Interviewer: The starting design is a 66-residue minibinder against a cytosine-specific methyltransferase.

Target: MGKNSVIDLFAGCGGFSIGFEKAGFHVTKAVEIDKQIAHTYSMNHANVLMLNDDIGSVDNEYNFTRGEAEVIVGGPPCQGFSMAGARIRKNGFIDDPRNYLFKHYLNVVKIVRPKVFVFENVKGILSMKKGEIFREIVSAFSNPANFDGNHYFINYKTVKAIEFGVPEKRERLFVIGTLNKSIELEKLEQLTRTQILAENPSFFDDVTVGDAIAGLPMPSEDGMIENPRPCNRYQEYLCSKNDTLTNHKATIHTETAVGRMRQIQKGQNWTSLEEEIRSVHSGSYGRMSWDEPSATITTRFDTPSGGRFTHPEENRTITPREAARIQSFPDDFVFYGSKSSICKQIGNAVPPKLSFFIASLIKNIIYEHS

Starting binder: MRIVSAYFAVLPAPDGRARPLHVTLSSPEGEEPTPEALRELERLARRAAERRGISTVTIRLRRTVA

Backbone model:
């Protein structure tokens, strides 16, 4: 077991991994089922064993060892809970499909026994089935029967990315489990904030779509552009030393879609008709504002019908590079695969800048109160 | 970034059929993977072979340019 070691379960392209490595952790092993997404991960994260498989096939003692990592991170998708009511008829016991993904996370925690784990999900899980689902999750990690008489103390918080200097109205639940150790989360958050501000005074500044994407040249057919100089502190945080950036390729839209986008641009100054103009375009063709944070970047930010993802000035949806910057990905991060895969990689990721804050907090949990 | 790929036989299915587990490992250009990462790769390969009753496993390194 190495000091500062991390396992990234449900890794995606590595949003968690980016922030943890920036904070001084060493990710040693990752799990990701999708081949294209696992390839992006491996091309951006050196010396990590990527298990490209279903976690349910690898959540066992053949693939994980007691004590191999100090931290486990991961964000299993939440959708299993909404489909859970279909399985009833087995020996009077219900084989509940709602457990299947978080159960695999739990299985790896039971084997590895990290000092800390971080579980990420949508905040809606807190109220699902009148809180019963979340209580079941907490109970599983707090149950000494699962851990040879040991257990995890659970702290959780809904986090807004905009509060951490990310130009996005993204909210997510973070659940932090600490082995046999109670923590004072608010005090540790303040310590972490103070430490980060000492090194980067602008880290928590409010930021906008403009802070992320202003100054990018026009998209190119192959997605490669010359690397512009950063024009603000947010871009300085993300900037690459490479001569080029990648993934700056625009989606080609129908003439009808382009026509709709053009109308939204014209109507932004008609205050008496603001609701009607928005209703005419069903709200789905929303144009982003330079001076505002983005709506949550979804896995369909490439389509006008998917929400407010029309570029502030151009009649197109934002590119993967633009979405990645809004999600706070470093400019030298390269996405591989089909457009639909890349949109999933970006839309499902924990913003790396937020991940860095979480990782810095976990470092204080492990080393300030151990 | 250089990618090293390894494939293992894994026995995950109820019908007993083995399927490959694809494990990838990468290093910066001009560098080899760390000894620690290589040892863990070898450990995973041996454990996968043990599950199939195979006493010997060969790791084949394939270099992939991004």
């Amino acid at each position: 077991m190495g000091k500062n070691s991390v396992i990234d379960l449900f890794a995606g392209c590595g949003g968690f991994s980016i922030g943890f490595e920036k904070a001084g952790f060493h990710v040693t092993k990752a799990v990701e089922i999708d081949k294209q997404i696992a390839h992006t991960y491996s091309m951006n994260h050196a010396n990590v064993l990527m298990l490209n498989d279903d976690i349910g096939s690898v959540d066992n003692e053949y693939n994980f060892t007691r004590g191999e990592a100090e931290v486990i991170v991961g964000g299993p998708p939440c959708q299993g809970f909404s489909m859970a009511g279909a399985r009833i008829r087995k020996n009077g016991f219900i084989d509940d499909p709602r457990n299947y993904l978080f159960k695999h996370y739990l299985n790896v925690v039971k084997i590895v026994r990290p000092k800390v784990f971080v579980f990420e999900n949508v905040k809606g899980i807190l109220s699902m089935k009148k809180g019963e689902i979340f209580r079941e999750i907490v109970s599983a990690f707090s149950n000494p029967a699962n851990f040879d008489g040991n257990h995890y103390f659970i702290n959780y918080k809904t986090v807004k990315a905009i509060e951490f200097g990310v130009p996005e109205k993204r909210e997510r639940l973070f659940v932090i489990g600490t082995l046999n150790k109670s923590i004072e989360l608010e005090k540790l958050e303040q310590l972490t904030r103070t430490q980060i501000l000492a090194e980067n005074p602008s880290f928590f500044d409010d930021v906008t779509v403009g802070d992320a994407i202003a100054g990018l040249p026009m998209p190119s057919e192959d997605g490669m552009i010359e690397n512009p100089r950063p024009c603000n502190r947010y871009q300085e945080y993300l900037c690459s030393k490479n001569d080029t950036l990648t993934n700056h390729k625009a989606t080609i839209h129908t003439e009808t879609a382009v026509g709709r986008m053009r109308q939204i641009q014209k109507g932004q100054n008609w205050t008496s008709l603001e609701e009607e103009i928005r209703s005419v375009h069903s709200g789905s063709y929303g144009r982003m504002s330079w001076d505002e944070p983005s709506a949550t970047i979804t896995t369909r930010f490439d389509t006008p019908s998917g929400g407010r993802f029309t570029h502030p000035e151009e009649n197109r949806t934002i590119t993967p590079r633009e979405a990645a910057r809004i999600q706070s990905f470093p400019d030298d991060f390269v996405f591989y695969g089909s457009k639909s895969s890349i949109c999933k990689q970006i839309g499902n990721a924990v913003p790396p800048k937020l991940s860095f804050f979480i990782a810095s907090l976990i470092k204080n949990i492990i080393y300030e109160h151990s | 970034m250089r990618i090293v790929s390894a494939y293992f036989a894994v026995l995950p299915a109820p019908d007993g059929r083995a399927r490959p587990l694809h494990v990838t490992l990468s290093s910066p250009e001009g560098e080899e993977p760390t000894p620690e990462a290589l040892r863990e790769l070898e450990r995973l390969a041996r454990r996968a072979a043990e599950r199939r009753g195979i006493s010997t496993v060969t790791i084949r390194l394939r270099r992939t340019v991004a």

How does it sit?

Designer: All structures and binding outcomes here are computed predictions, not measurements. A binder strand pairs with the target backbone at Asn47, Met50 and Asn52, while binder Val23, Leu25 and Leu41 gather around target Leu49. The binder's helix lies across target Lys29, Tyr62 and Asn63.

Interviewer: What does changing binder serine 26 to glycine do?

Designer: Ser26 hydrogen-bonds to the backbone of target Ser42, His45 and Asn47. The predicted effect is positive, and this variant becomes the parent sequence. Glycine keeps only the Asn47 backbone bond, while binder Ile3 gains contact with target Asn44 and Ala46. Removing the side chain may let the strand settle better.

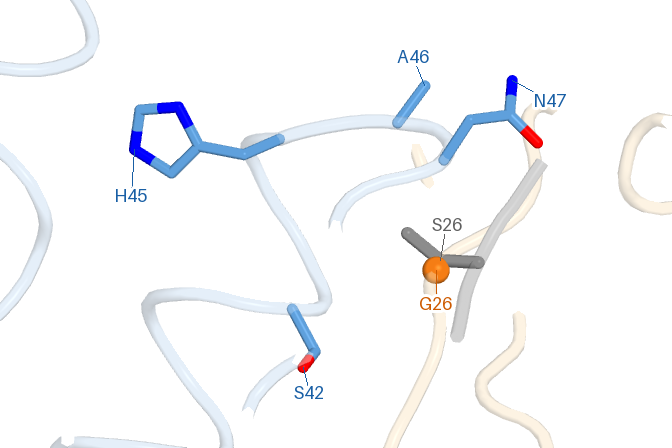
Serine 26 to glycine beside target Ser42, His45 and Asn47, with old side chains gray, new ones orange and target residues blue. Dashes in these pictures mark polar contacts in a single prediction; the text goes by what most predictions agree on, which may be fewer bonds.

Interviewer: And leucine 25 to isoleucine, glycine 26 to aspartate and alanine 66 to proline?

Designer: Leu25 rests against target Asn47, Val48 and Leu49, Gly26 pairs with target Asn47, and Ala66 grazes target Met43. This variant is predicted to bind far more weakly, and no reliable placement emerges. Aspartate may crowd the strand pairing, but no substitution is isolated.

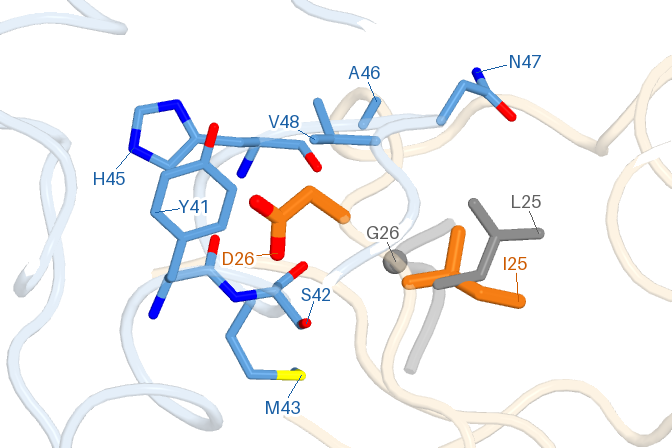
Glycine 26 to aspartate and leucine 25 to isoleucine, overlaid on the earlier pose near target Ser42, Asn47 and Val48.

Interviewer: What about alanine 37 to glutamine?

Designer: Ala37, on the binder's helix, sits against target Asn47. The predicted effect is strongly negative. The binder's position becomes uncertain, perhaps because a longer side chain is hard to accommodate here.

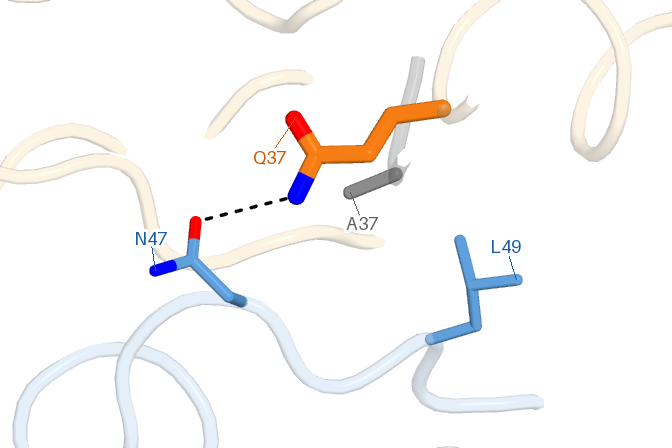
Alanine 37 to glutamine near target Asn47 and Leu49.

Interviewer: Serine 27 to valine with glutamate 42 to arginine?

Designer: Neither the loop serine nor the helix glutamate has a lasting target contact. The variant is predicted to bind more tightly, and both substitutions carry forward. Val27 brushes target Asn47, Arg42 stays uninvolved, and binder Arg19 regains a salt bridge with target Asp53. The benefit may be indirect.

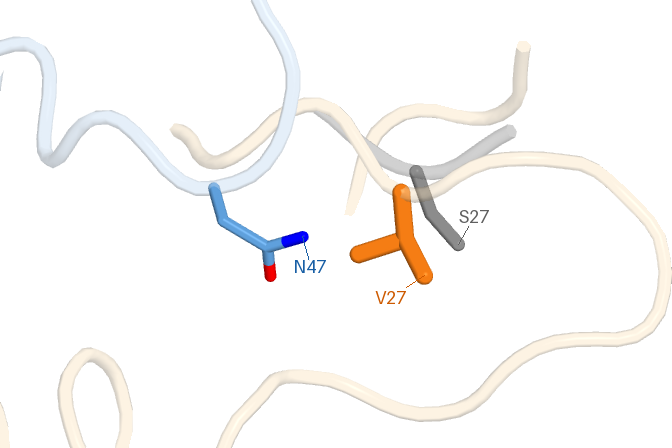
Serine 27 to valine beside target Asn47.

Interviewer: How about histidine 22 to proline, threonine 34 to aspartate and leucine 44 to methionine?

Designer: In the binder's loops, His22 makes a backbone bond with target Asn52, and Thr34 with target Asn47. On the helix, Leu44 touches target Asn63. The predicted effect is strongly positive, and all three join the parent sequence. Both backbone bonds persist, Pro22 adds contact with target Asp53, and Met44 reaches target Lys29 and Leu51 as well as Asn63. Flexible methionine may fill that surface better and proline may stiffen the approach to the strand, though their contributions cannot be separated.

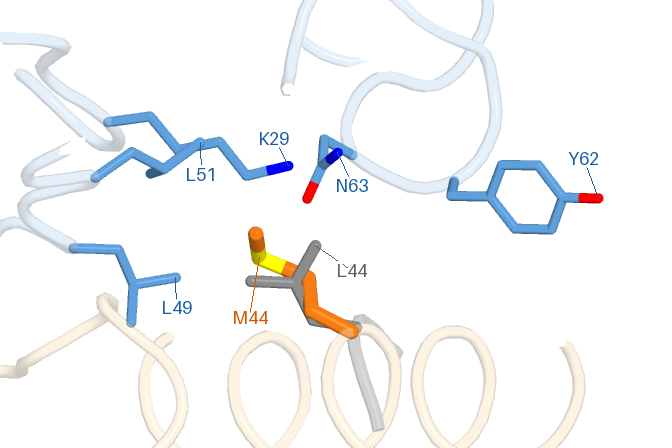
Leucine 44 to methionine among target Lys29, Leu51 and Asn63.

Interviewer: Leucine 25 to phenylalanine with proline 33 to asparagine?

Designer: Leu25 covers target Asn47 through Leu49, and Pro33 skims target Asn47. This pair is predicted to bind much more weakly. No dependable pose results; the aromatic ring may be too bulky for leucine's place.

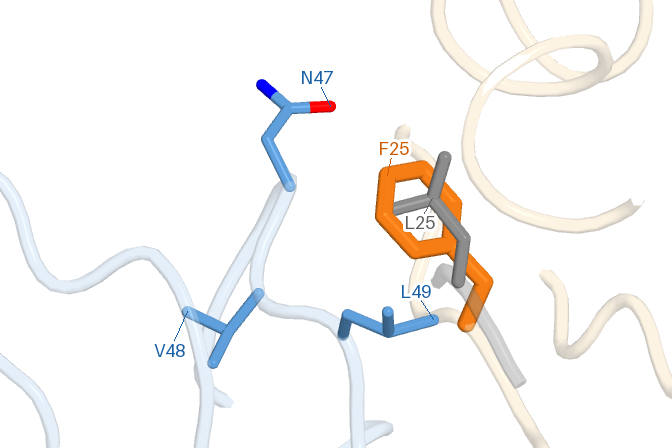
Leucine 25 to phenylalanine beside target Asn47, Val48 and Leu49.

Interviewer: Arginine 2 to lysine with alanine 66 to asparagine?

Designer: Arg2 has no stable target partner, and terminal Ala66 leans on target Tyr336. The predicted effect is neutral, so the parent sequence stays. Lys2 remains unengaged and Asn66 keeps the same contact, suggesting some tolerance at both positions.

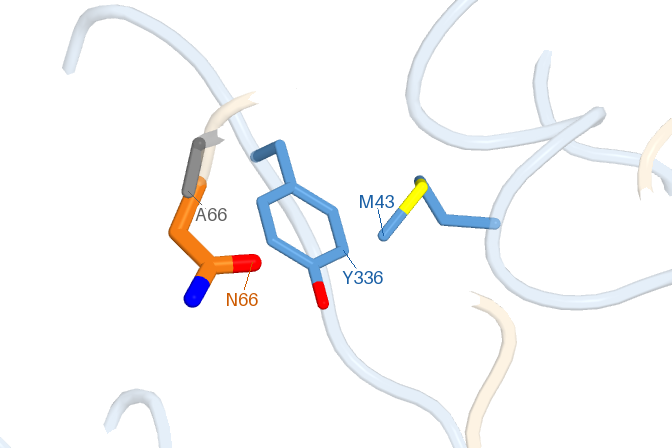
Alanine 66 to asparagine near target Met43 and Tyr336.

Interviewer: What happens with proline 33 to methionine and glutamate 40 to aspartate?

Designer: Pro33 lightly meets target Asn47, while Glu40 lies against target Leu49 and forms a salt bridge with target Lys29. The predicted effect is large and negative. Met33 still just brushes the target, but Asp40 loses the bridge, and binder Asp34 lets go of target Asn47. Aspartate has the same charge but probably lacks the reach.

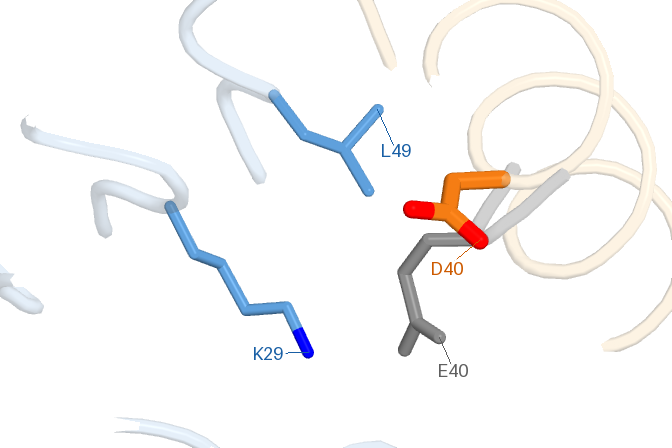
Glutamate 40 to aspartate near target Lys29 and Leu49.

Interviewer: And arginine 2 to lysine, alanine 37 to glutamine and alanine 66 to asparagine together?

Designer: Arg2 is unengaged, Ala37 now only grazes target Asn47 and Leu49, and Ala66 meets target Tyr336. The variant is predicted to bind more weakly. Gln37 hydrogen-bonds to the backbone of target Thr28 and Asn47, while Asn66 loosens its contact. The other two substitutions are neutral together, which implicates glutamine, although its added contacts do not explain the loss.

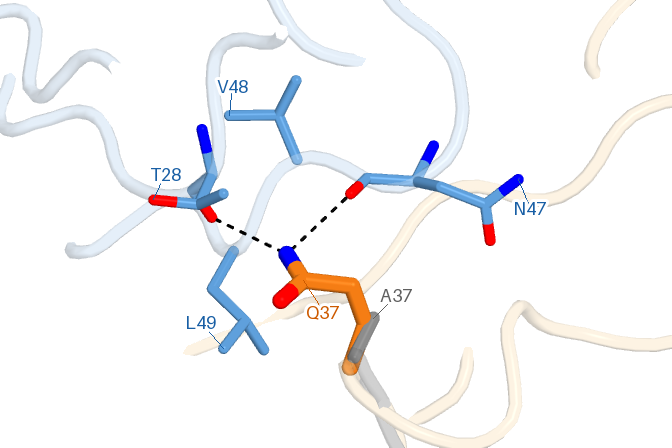
Alanine 37 to glutamine among target Thr28, Asn47 and Leu49.

Interviewer: Alanine 66 to asparagine alone?

Designer: Ala66 rests on target Tyr336. Predicted binding is essentially unchanged, and the substitution is not kept. Asparagine makes the same contact, apparently gaining nothing from its amide.

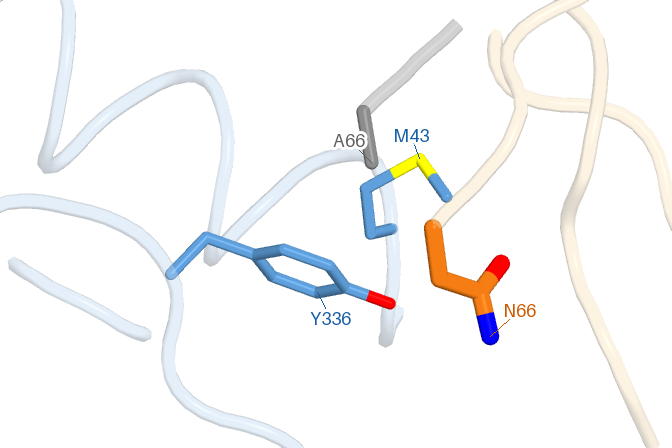
Alanine 66 to asparagine beside target Met43 and Tyr336.

Interviewer: Isoleucine 3 to phenylalanine, glutamate 40 to aspartate and methionine 44 to phenylalanine?

Designer: Ile3 lies along target Met43 through Ala46, Glu40 pairs with target Lys29, and Met44 spans target Lys29, Leu51 and Asn63. The predicted effect is strongly negative. Phe3 disengages, Asp40 again lacks the salt bridge, and Phe44 retains only target Leu51. Rigid rings may fit these surfaces poorly, but any of the losses could matter.

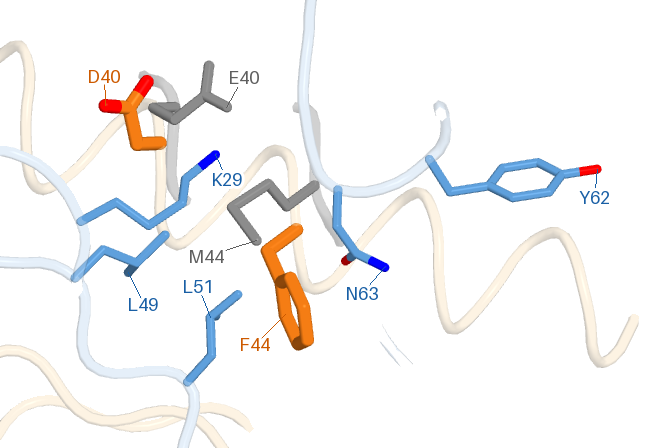
Methionine 44 to phenylalanine and glutamate 40 to aspartate near target Lys29, Leu49 and Leu51.

Interviewer: What of proline 22 to histidine, threonine 24 to leucine and glutamate 40 to phenylalanine?

Designer: Pro22 contacts target Asn52 and Asp53, Thr24 pairs with the backbone of target Met50, and Glu40 bridges to target Lys29. This combination is predicted to bind far more weakly. Leu24 adds contact with target Ala38 and Ser42, but His22 loses target Asp53 and Phe40 touches only target Leu49. The missing charge pair is again a plausible cause.

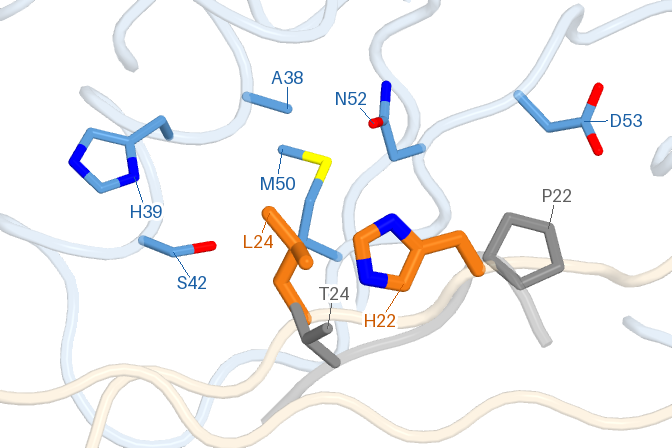
Threonine 24 to leucine and proline 22 to histidine near target Ser42, Met50, Asn52 and Asp53.

Interviewer: Leucine 25 to valine, glycine 26 to arginine and threonine 64 to tyrosine?

Designer: Leu25 and Gly26 hold the strand against target Asn47, and Thr64 touches target Met43. The predicted effect is sharply negative, leaving no trustworthy pose. Arginine, like aspartate, may not fit at position 26, though both variants also replace binder Leu25.

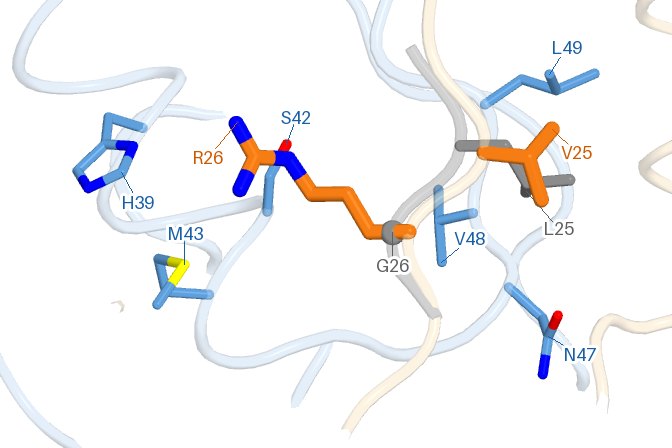
Glycine 26 to arginine and leucine 25 to valine, overlaid on the earlier pose near target Ser42, Asn47 and Leu49.

Interviewer: Methionine 44 to arginine with arginine 51 to alanine?

Designer: Met44 nestles among target Lys29, Leu51 and Asn63, and Arg51 lies on target Tyr62. The variant is predicted to bind much more weakly, and its placement is unresolved. Arg44 might repel target Lys29, while Ala51 probably cannot reach the tyrosine.

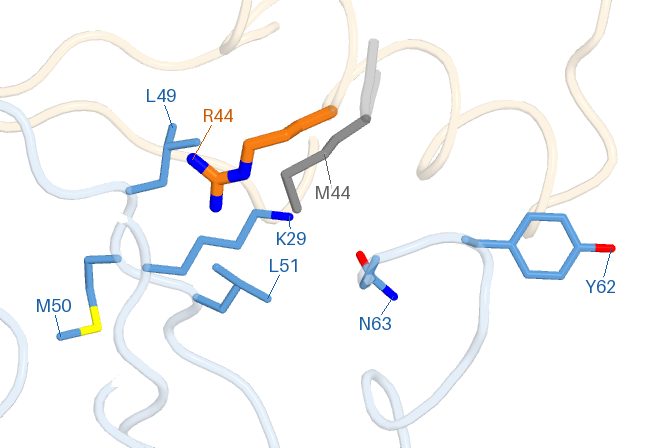
Methionine 44 to arginine, overlaid on the earlier pose near target Lys29, Leu51 and Asn63.

Interviewer: Proline 33 to tryptophan, arginine 43 to phenylalanine and arginine 47 to tryptophan?

Designer: Pro33 skims target Asn47, Arg43 hydrogen-bonds to target Thr65, and Arg47 bonds to the backbone of target Glu61 while touching Tyr62. The predicted effect is heavily negative, with no convincing pose. The aromatics likely add bulk while sacrificing those hydrogen bonds.

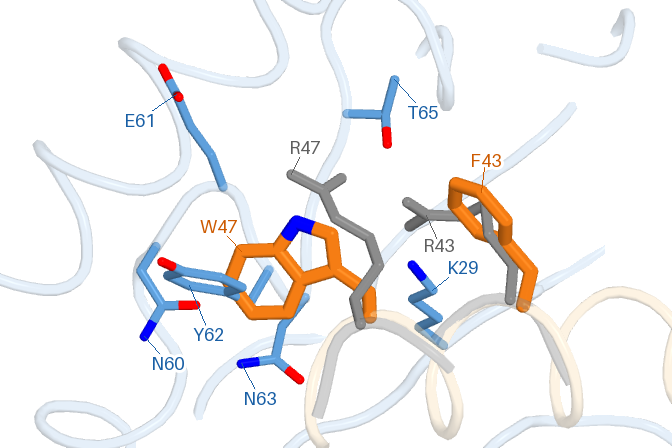
Arginine 47 to tryptophan and arginine 43 to phenylalanine, overlaid on the earlier pose near target Glu61, Tyr62 and Thr65.

Interviewer: Isoleucine 3 to leucine with threonine 64 to isoleucine?

Designer: Both original residues touch target Met43, with Ile3 extending to target Ala46. The variant is predicted to bind more weakly. Leu3 shifts toward target His39 and Ser42, Ile64 disengages, and binder Pro22 loses target Asn52 and Asp53, suggesting that the whole binder shifts.

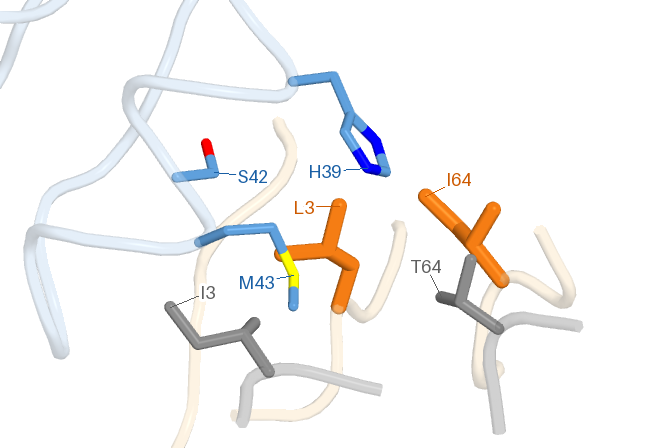
Isoleucine 3 to leucine and threonine 64 to isoleucine near target His39, Ser42 and Met43, with the old binder overlaid on the new pose.

Interviewer: Which design is best overall?

Designer: The one carrying Pro22, Gly26, Val27, Asp34, Arg42 and Met44. It has a confidently modelled interface and is predicted to bind far more tightly than the start.

Its sequence: MRIVSAYFAVLPAPDGRARPLPVTLGVPEGEEPDPEALRELRRMARRAAERRGISTVTIRLRRTVA

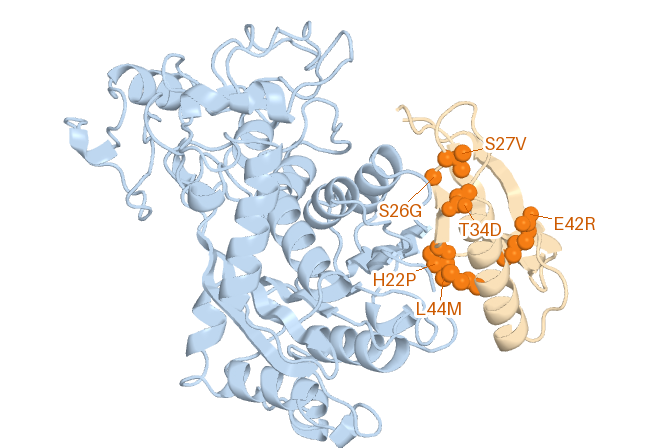
The final complex, with the target pale blue, the binder pale orange and side chains that differ from the start as orange spheres.

Interviewer: What does this target want from a binder?

Designer: The predictions favor backbone pairing with target Asn47, Met50 and Asn52, with glycine at binder position 26 and aliphatic Val23, Leu25 and Leu41 around target Leu49. On the binder's helix, they favor small Ala37, Glu40 long enough to reach target Lys29, flexible Met44 over target Leu51, and arginines facing target Glu61, Tyr62 and Thr65. Binder Ile3 covers the patch around target Met43.

They disfavor glutamine at binder position 37. Less certainly, because those substitutions come in groups, they also disfavor replacing Leu25 or Glu40, putting charge at 26 or 44, and placing aromatic rings at 3, 43, 44 or 47.